# An antibody against the chaperone NapD

A proline sits in a loop between a helix and a strand of NapD, a chaperone from Cereibacter. Its ring offers a small nonpolar surface, while the backbone around it offers hydrogen-bonding partners. This loop is the middle of the site for our antibody Fv.

The target sequence: MREPEAHISSAILRVRPGEEAAVVRRVMAVPGCEVAAAGEGRLVVLIETESRGATGAALTELTLLEGVHSACMVYEQVEALKTLGEKA

The starting design: VH: EVQLEESGPELVKPGASVKISCKASGYTFTSSRMNWLRQKPGQGLEWIGWVVLVATEYNEKFKDKATLTADTSSSIVYMHLSSLTSDDNAVYFCTRTSRIRSVFYWGEGTLLTVSS VL: DILMTQTPLSLPVSLGDQASISCRSSQSLLYSNGNNYLEWYLQKPGQSPTLLIYKASNRYSGVPDRFSGSGSGTDFTLKISRVEAEDLGVYYCFQNYPSTSTFGAGTKLEVK

Predicted structure:
Amino acid sequence: MREPEAHISSAILRVRPGEEAAVVRRVMAVPGCEVAAAGEGRLVVLIETESRGATGAALTELTLLEGVHSACMVYEQVEALKTLGEKA
Amino acid sequence: EVQLEESGPELVKPGASVKISCKASGYTFTSSRMNWLRQKPGQGLEWIGWVVLVATEYNEKFKDKATLTADTSSSIVYMHLSSLTSDDNAVYFCTRTSRIRSVFYWGEGTLLTVSS
Amino acid sequence: DILMTQTPLSLPVSLGDQASISCRSSQSLLYSNGNNYLEWYLQKPGQSPTLLIYKASNRYSGVPDRFSGSGSGTDFTLKISRVEAEDLGVYYCFQNYPSTSTFGAGTKLEVK
């Protein structure tokens, strides 16, 4: 039986200037996604999925959001699910 | 360790407004979402809204009562409550949460008393 | 907004009994990524709430295994297999997806 995994990634979204608040709201509505930081027309978005394929699907969804010019994954970490709640 | 420091207790008259603050320290790179909640004496928890950077979202019940803002350079979030009545007597909590890391940190709460 | 209906509102027990608390949401909390975004919290008298269960069934770090969460979609259950004195307090279910959040009204677990 395969051990359950979480793929935790970060992506940088380039956002149309002046639309940061609206894009943050849109990102926060995407399952498994959460805004971690913003600055200078960029958002850092955390993404949690079950697989690399699902991570790709989430990146595509983020790229299609209104006000998003691009989404680029900059980091990926794979963890067993039982360890995720141990880090604050 | 994350710490959330709320402003002190408030005693105000009916019809007044108040601004409550919550300063966050000890951040890790996990989430910027800050929430406001309230708990009336002897009652349950109510979610008021969240702020993430300049973006906000509100419980429909509180849209005409609360306004949330943030000063990202100082890591302080604010809640402005208007047109206060005795129905607003409660402890108001700020929290920091992340759905991805399953993290939930609480301030100590701000007691608001609206005197009749 | 999503409505969260929690039952019972008061649950008297004898220590050592099993306790079961129900939470129903007005919309499905099962999202396209396969997660149910439903949490359970315990608020002991005079304290801030602490997280017990996240994503419907996962125990948070340090939570005893007598606590278990189950359910999917709109119906969720928290069970305590053998209630101890330290388990007394008010239990809340909480949803935080997609954009808004809602607490259930709470269930007070108390000794008969």

All the structures and outcomes we discuss come from computation, and no binding has been tested at the bench. Numbering is sequential along each chain. Antibody residues carry a heavy-chain or light-chain label, and the other residues belong to the target.

That proline is P31. The helix before it presents V24, R25 and M28, and the strands beyond present E34, L46 and E48. We compare each design with the incumbent, the best one so far, beginning with the starting Fv.

## The helix and the proline loop

We begin with heavy-chain W to F at position 50 and light-chain Y to V at position 97. The design is inferior by the score. The tryptophan lay against M28, and the tyrosine covered P31 while hydrogen-bonding to the backbone of V30 and G32. With both side chains smaller, the model cannot place the antibody reliably, so we have no new contacts to read.

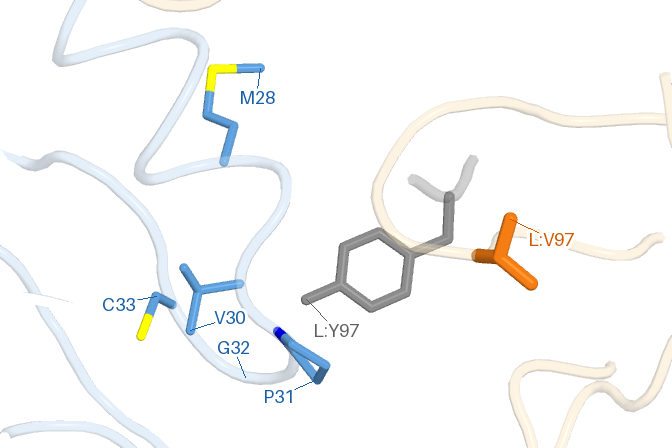
Light-chain Y to V at position 97 near target M28 and V30 to C33, with the old side chain gray, the new one orange and the target blue. In every panel, a dashed line is a polar contact in that particular model; the text goes by what most predictions agree on, which may be fewer bonds.

Next come two heavy-chain replacements, F to L at position 29 and V to I at position 52. The score is essentially unchanged, and the incumbent stays. Position 29 makes no lasting contact either way. Isoleucine keeps the valine's hold on V24 and V35 and adds M28, so this nonpolar patch seems to accept either size.

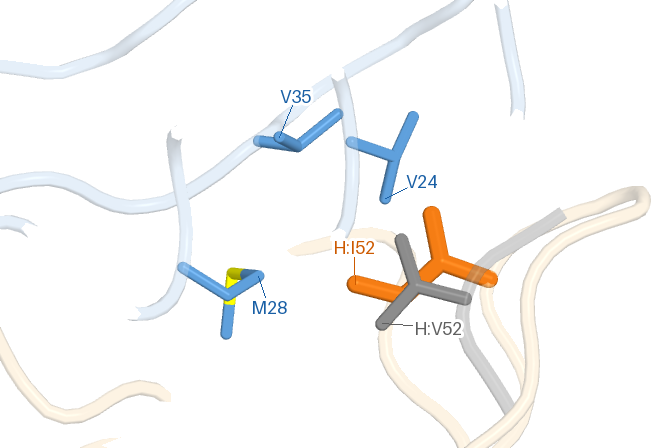
Heavy-chain V to I at position 52, with target V24, M28 and V35.

Now take heavy-chain F to M at position 29 and S to A at position 98. Again the design is level with the incumbent, which we keep. Alanine lacks the hydroxyl that bonded to E34, and methionine stays off the target. Heavy-chain R101 gains contact with I8, which may offset the lost bond.

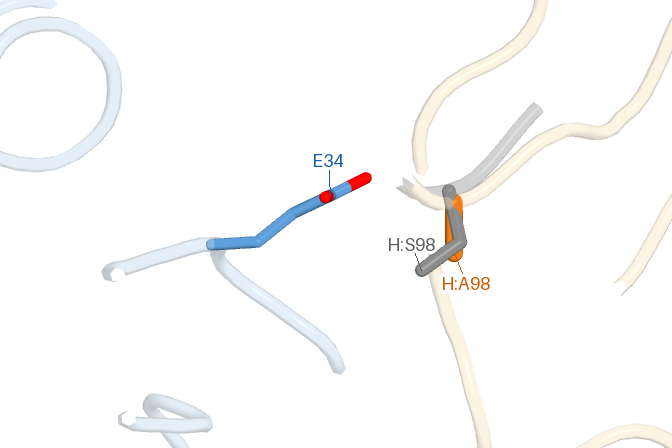
Heavy-chain S to A at position 98, beside target E34.

In the light chain, we pair S to H at position 32 with Y to V at position 97. By the score this design is superior, and it becomes the incumbent. Histidine rests against P31, which serine only grazed, while valine gives up the tyrosine's loop contacts. The antibody resettles, bringing heavy-chain F29 onto S10 and L46 and heavy-chain S31 against E34. Since this valine also appeared in our first design, suspicion there falls on the loss of heavy-chain W50, although histidine may be compensating here.

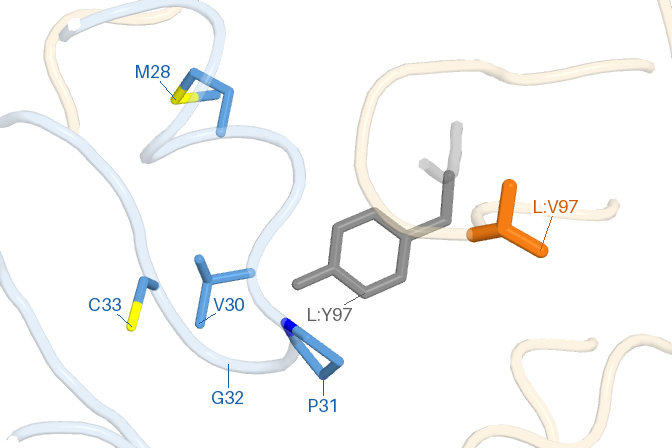
Light-chain Y to V at position 97, with target M28 and V30 to C33.

Suppose we make light-chain H to S at position 32 and N to H at position 33. The result is inferior. Serine loosens the contact with P31, and the new histidine meets T49 instead. Light-chain N35 and K55 also lose their polar links to E50, which may contribute.

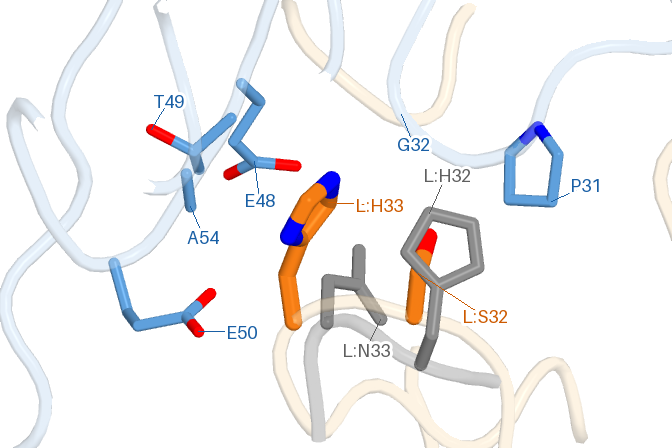
Light-chain H to S at position 32 and N to H at position 33, near target P31, T49 and E50, with the old binder overlaid on the new pose.

## The strands and the edges of the site

Here the heavy chain takes F to L at position 29 and R to K at position 101. The score marks this as inferior. Leucine only brushes A36 and L46, where phenylalanine lay against S10, V44 and L46. Lysine keeps the positive charge but trades the salt bridge with E34 for one with E79. Position 29 now belongs to the interface, so shrinking it may cost more than before.

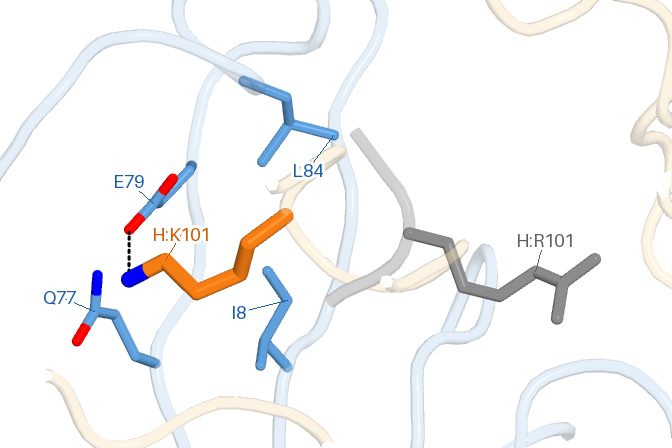
Heavy-chain R to K at position 101, near target I8 and E79, with the old binder overlaid on the new pose.

Three replacements arrive together: heavy-chain L to P at position 53, heavy-chain R to G at position 101, and light-chain P to T at position 98. This too is inferior by the score. The old residues touched A38, E34, and A29 with P31, respectively, and none of the new ones holds a contact. The antibody moves, and we cannot apportion the loss.

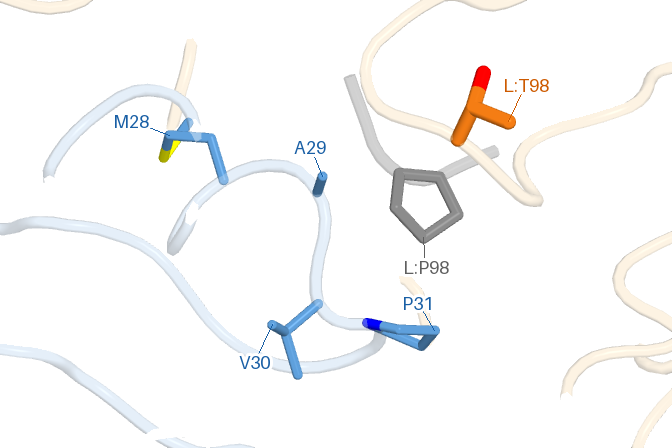
Light-chain P to T at position 98, with target M28 to P31.

Consider heavy-chain S to L at position 102 with light-chain N to H at position 33. It ties with the incumbent and is not kept. Leucine finds L84, and histidine reaches P31 and T49. But the antibody shifts and heavy-chain F29 leaves S10 and L46, so gains and losses plausibly cancel.

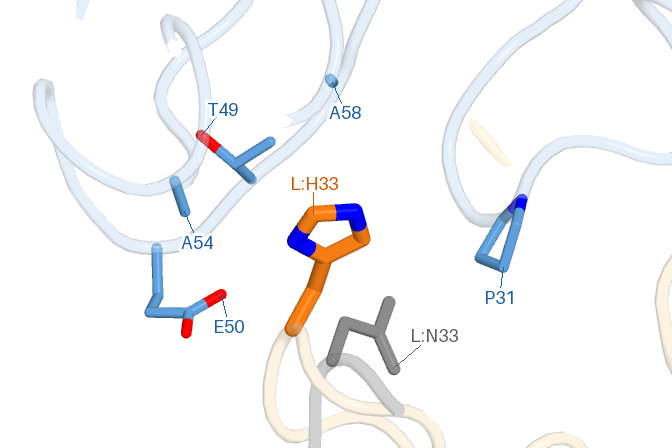
Light-chain N to H at position 33, near target P31, T49 and E50.

The next design combines heavy-chain S to D at position 31, heavy-chain A to T at position 55, and light-chain S to F at position 99. It is far inferior by the score. Aspartate loses the serine's hydrogen bond to E34, whose negative charge may repel it. Threonine meets V44 where alanine met V24. Phenylalanine lands on E20, A21, V24 and A38, well away from the serine's neighbors M28 and A29, so its many contacts reflect a displaced antibody.

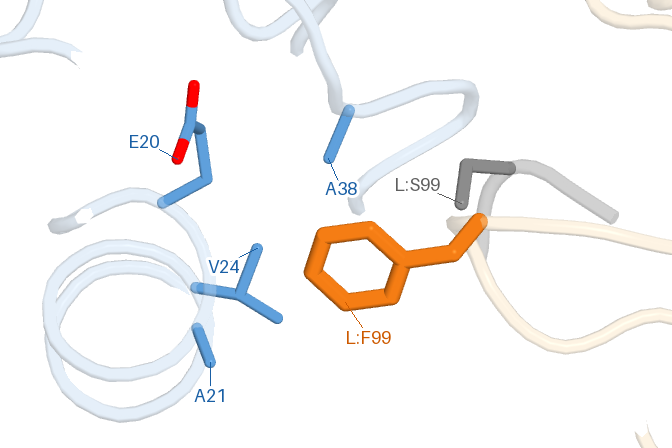
Light-chain S to F at position 99, with target E20, A21, V24 and A38 and the old binder overlaid on the new pose.

What about heavy-chain T to R at position 30 with light-chain S to K at position 99? The pair is inferior. Arginine skims A36 and L46 just as threonine did. Lysine puts a positive charge near R25, making repulsion a reasonable suspect.

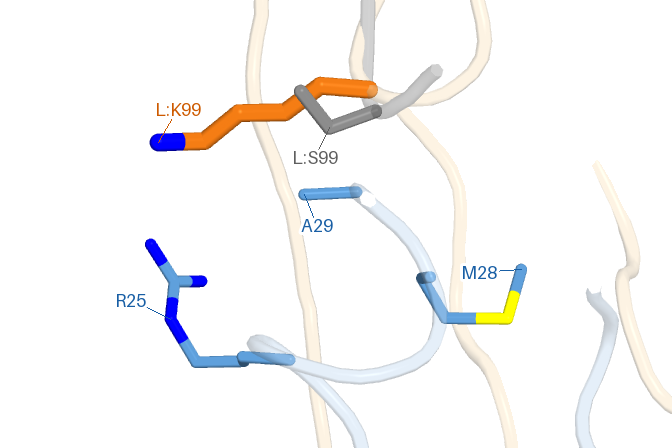
Light-chain S to K at position 99, near target R25, M28 and A29.

We turn to heavy-chain T to M at position 56 and light-chain Y to S at position 60. The score finds this design inferior. The hydrogen bond to R25 survives, since it uses the backbone of position 56. Serine drops the tyrosine's faint contact with L84 and G85. These small local changes hardly explain the result, though the antibody also moves and heavy-chain F29 and S31 lose their strand contacts.

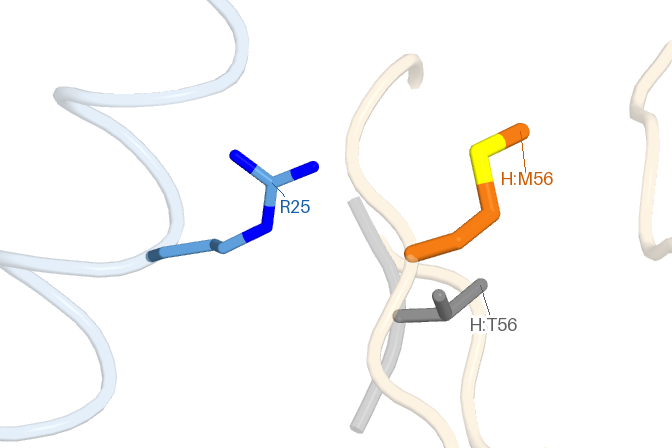
Heavy-chain T to M at position 56, beside target R25.

## The light-chain loops and their heavy-chain neighbors

In the first light-chain loop, we make N to F at position 33 and Y to S at position 37. By the score, the design is far inferior. Phenylalanine leaves P31 for T49, E50 and A54, and serine loses the tyrosine's light touch on P31 and G32. The antibody shifts, perhaps because that tyrosine helped seat it against the loop.

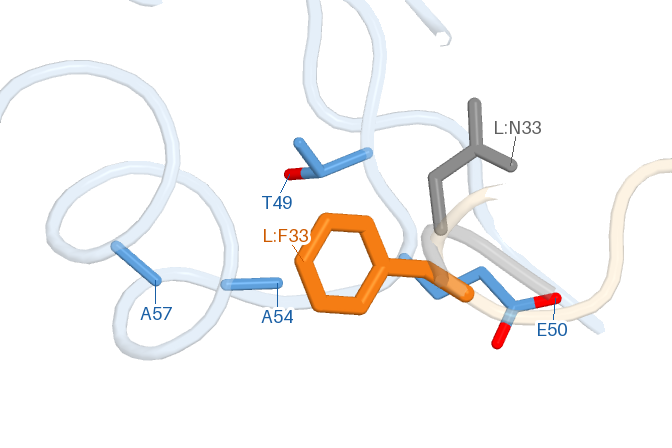
Light-chain N to F at position 33, near target T49, E50 and A54, with the old binder overlaid on the new pose.

Now pair heavy-chain V to L at position 54 with light-chain Y to F at position 37. The outcome is inferior. Leucine is larger yet makes less contact with A21. Phenylalanine retains the ring but only grazes G32, with no hydroxyl to offer a polar partner. Either replacement could be responsible.

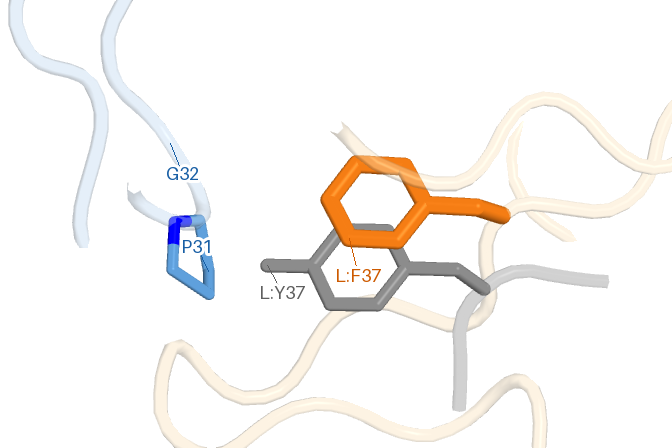
Light-chain Y to F at position 37, with target P31 and G32.

Another design brings heavy-chain L to I at position 53, light-chain N to H at position 33, and light-chain P to A at position 98. It is superior by the score, and all three go into the new incumbent. Isoleucine, branched nearer the backbone, covers A37 as well as A38. Histidine lies against E50, while alanine gives up A29 and P31 and just brushes M28. As the antibody repositions, heavy-chain W50 gains R25 and heavy-chain S98 bonds to E34, although heavy-chain F29 loses S10 and L46. This histidine has appeared twice without a gain, so the credit belongs to the combination.

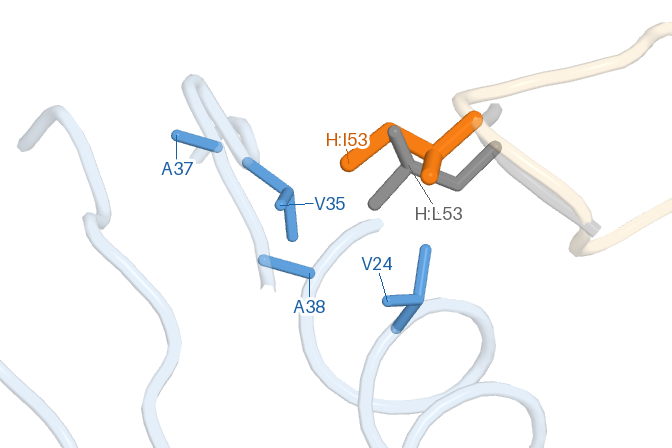
Heavy-chain L to I at position 53, with target V24, V35, A37 and A38.

From there we try light-chain H to F at position 33 and S to L at position 99. The design is inferior. Phenylalanine, lacking the histidine's polar nitrogens, makes little contact with E50. Leucine adds M28 to the serine's contact with A29, but heavy-chain R99 loses its hold on P31, which may matter more.

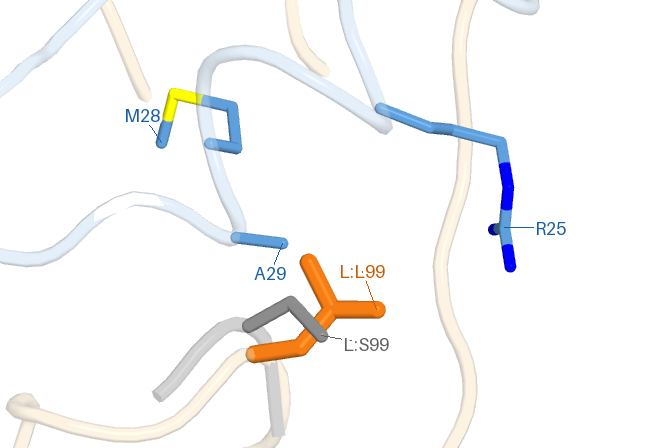
Light-chain S to L at position 99, near target R25, M28 and A29.

Next, the light chain takes H to S at position 32 and V to Y at position 97, both the starting residues. The score rates this superior, and it becomes the incumbent. Serine hydrogen-bonds to E50, where histidine leaned on A54. Tyrosine touches P31 as valine did, with a broader surface to offer. Reversing an earlier gain thus helps, presumably because the intervening replacements have changed what these positions face.

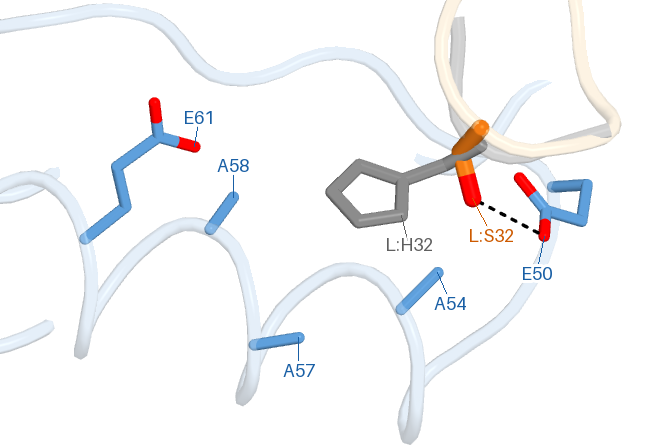
Light-chain H to S at position 32, near target E50 and A54.

Take heavy-chain R to L at position 99 with light-chain Y to K at position 37. This is far inferior by the score. Arginine hydrogen-bonded to the backbone of M28, V30, P31 and C33, which a leucine side chain cannot do, and leucine contacts E34 instead. Tyrosine covered P31 and G32 and bonded to E48. Lysine forms a salt bridge with E48, but that apparently cannot repay the lost grip on the loop.

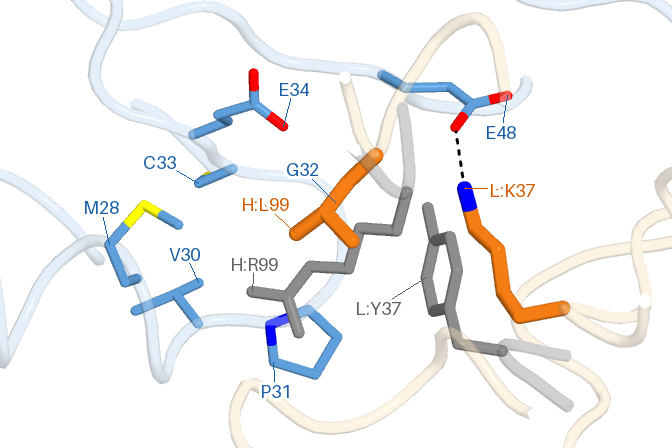
Heavy-chain R to L at position 99 and light-chain Y to K at position 37, with target M28, V30 to E34, and E48.

Then we have heavy-chain V to F at position 54 and light-chain Y to N at position 37. Once more the design is far inferior. Phenylalanine spreads over E20, A21, V24 and A38, where valine just grazed A21. Asparagine loses all the tyrosine's contacts, and heavy-chain R99 lets go of P31. Extra packing on the helix seems a poor trade for the loop.

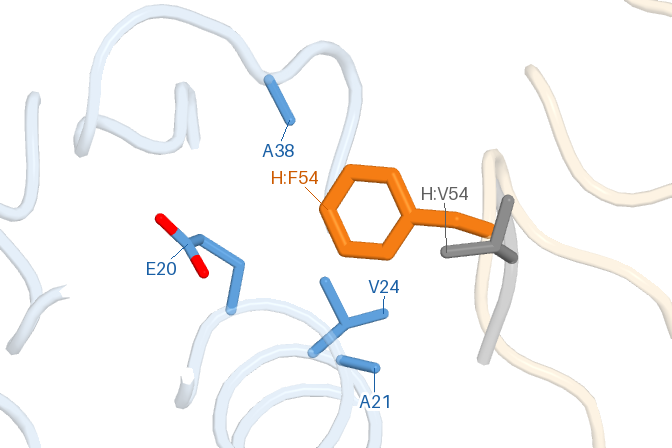
Heavy-chain V to F at position 54, with target E20, A21, V24 and A38.

## The whole interface

The best design is the incumbent with light-chain S32 and Y97 restored. It differs from the start by heavy-chain L to I at position 53, light-chain N to H at position 33, and light-chain P to A at position 98. It is far superior to the start by the score, and its interface is predicted with confidence.

Its sequence: VH: EVQLEESGPELVKPGASVKISCKASGYTFTSSRMNWLRQKPGQGLEWIGWVVIVATEYNEKFKDKATLTADTSSSIVYMHLSSLTSDDNAVYFCTRTSRIRSVFYWGEGTLLTVSS VL: DILMTQTPLSLPVSLGDQASISCRSSQSLLYSHGNNYLEWYLQKPGQSPTLLIYKASNRYSGVPDRFSGSGSGTDFTLKISRVEAEDLGVYYCFQNYASTSTFGAGTKLEVK

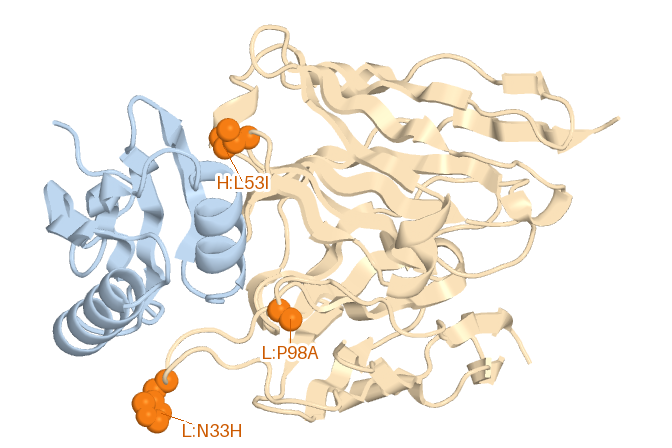
The final complex, with the target pale blue, the binder pale orange and the side chains that differ from the start as orange spheres.

So what does NapD want? At the P31 loop, the predictions favor a hydrogen-bond donor, heavy-chain R99, reaching the backbone, surrounded by the aromatic rings of light-chain Y31, Y37 and Y97. Every design replacing light-chain Y37 is inferior, though each carries a second replacement.

On the helix, they favor nonpolar packing by heavy-chain W50, V52 and A55, with heavy-chain E57 pairing with R25. On the strands, heavy-chain I53 and I100 supply branched hydrophobic surfaces. The glutamates take polar or positive partners: heavy-chain S98 for E34, light-chain N35, Y37 and K55 for E48, and light-chain S32 and H33 for E50.

With less certainty, since replacements come in groups, the predictions argue against bulk at heavy-chain position 54 and light-chain position 99, phenylalanine at light-chain position 33, and like charges near R25 or E34. Above all, they favor keeping the grip on the proline loop over adding contacts at the rim.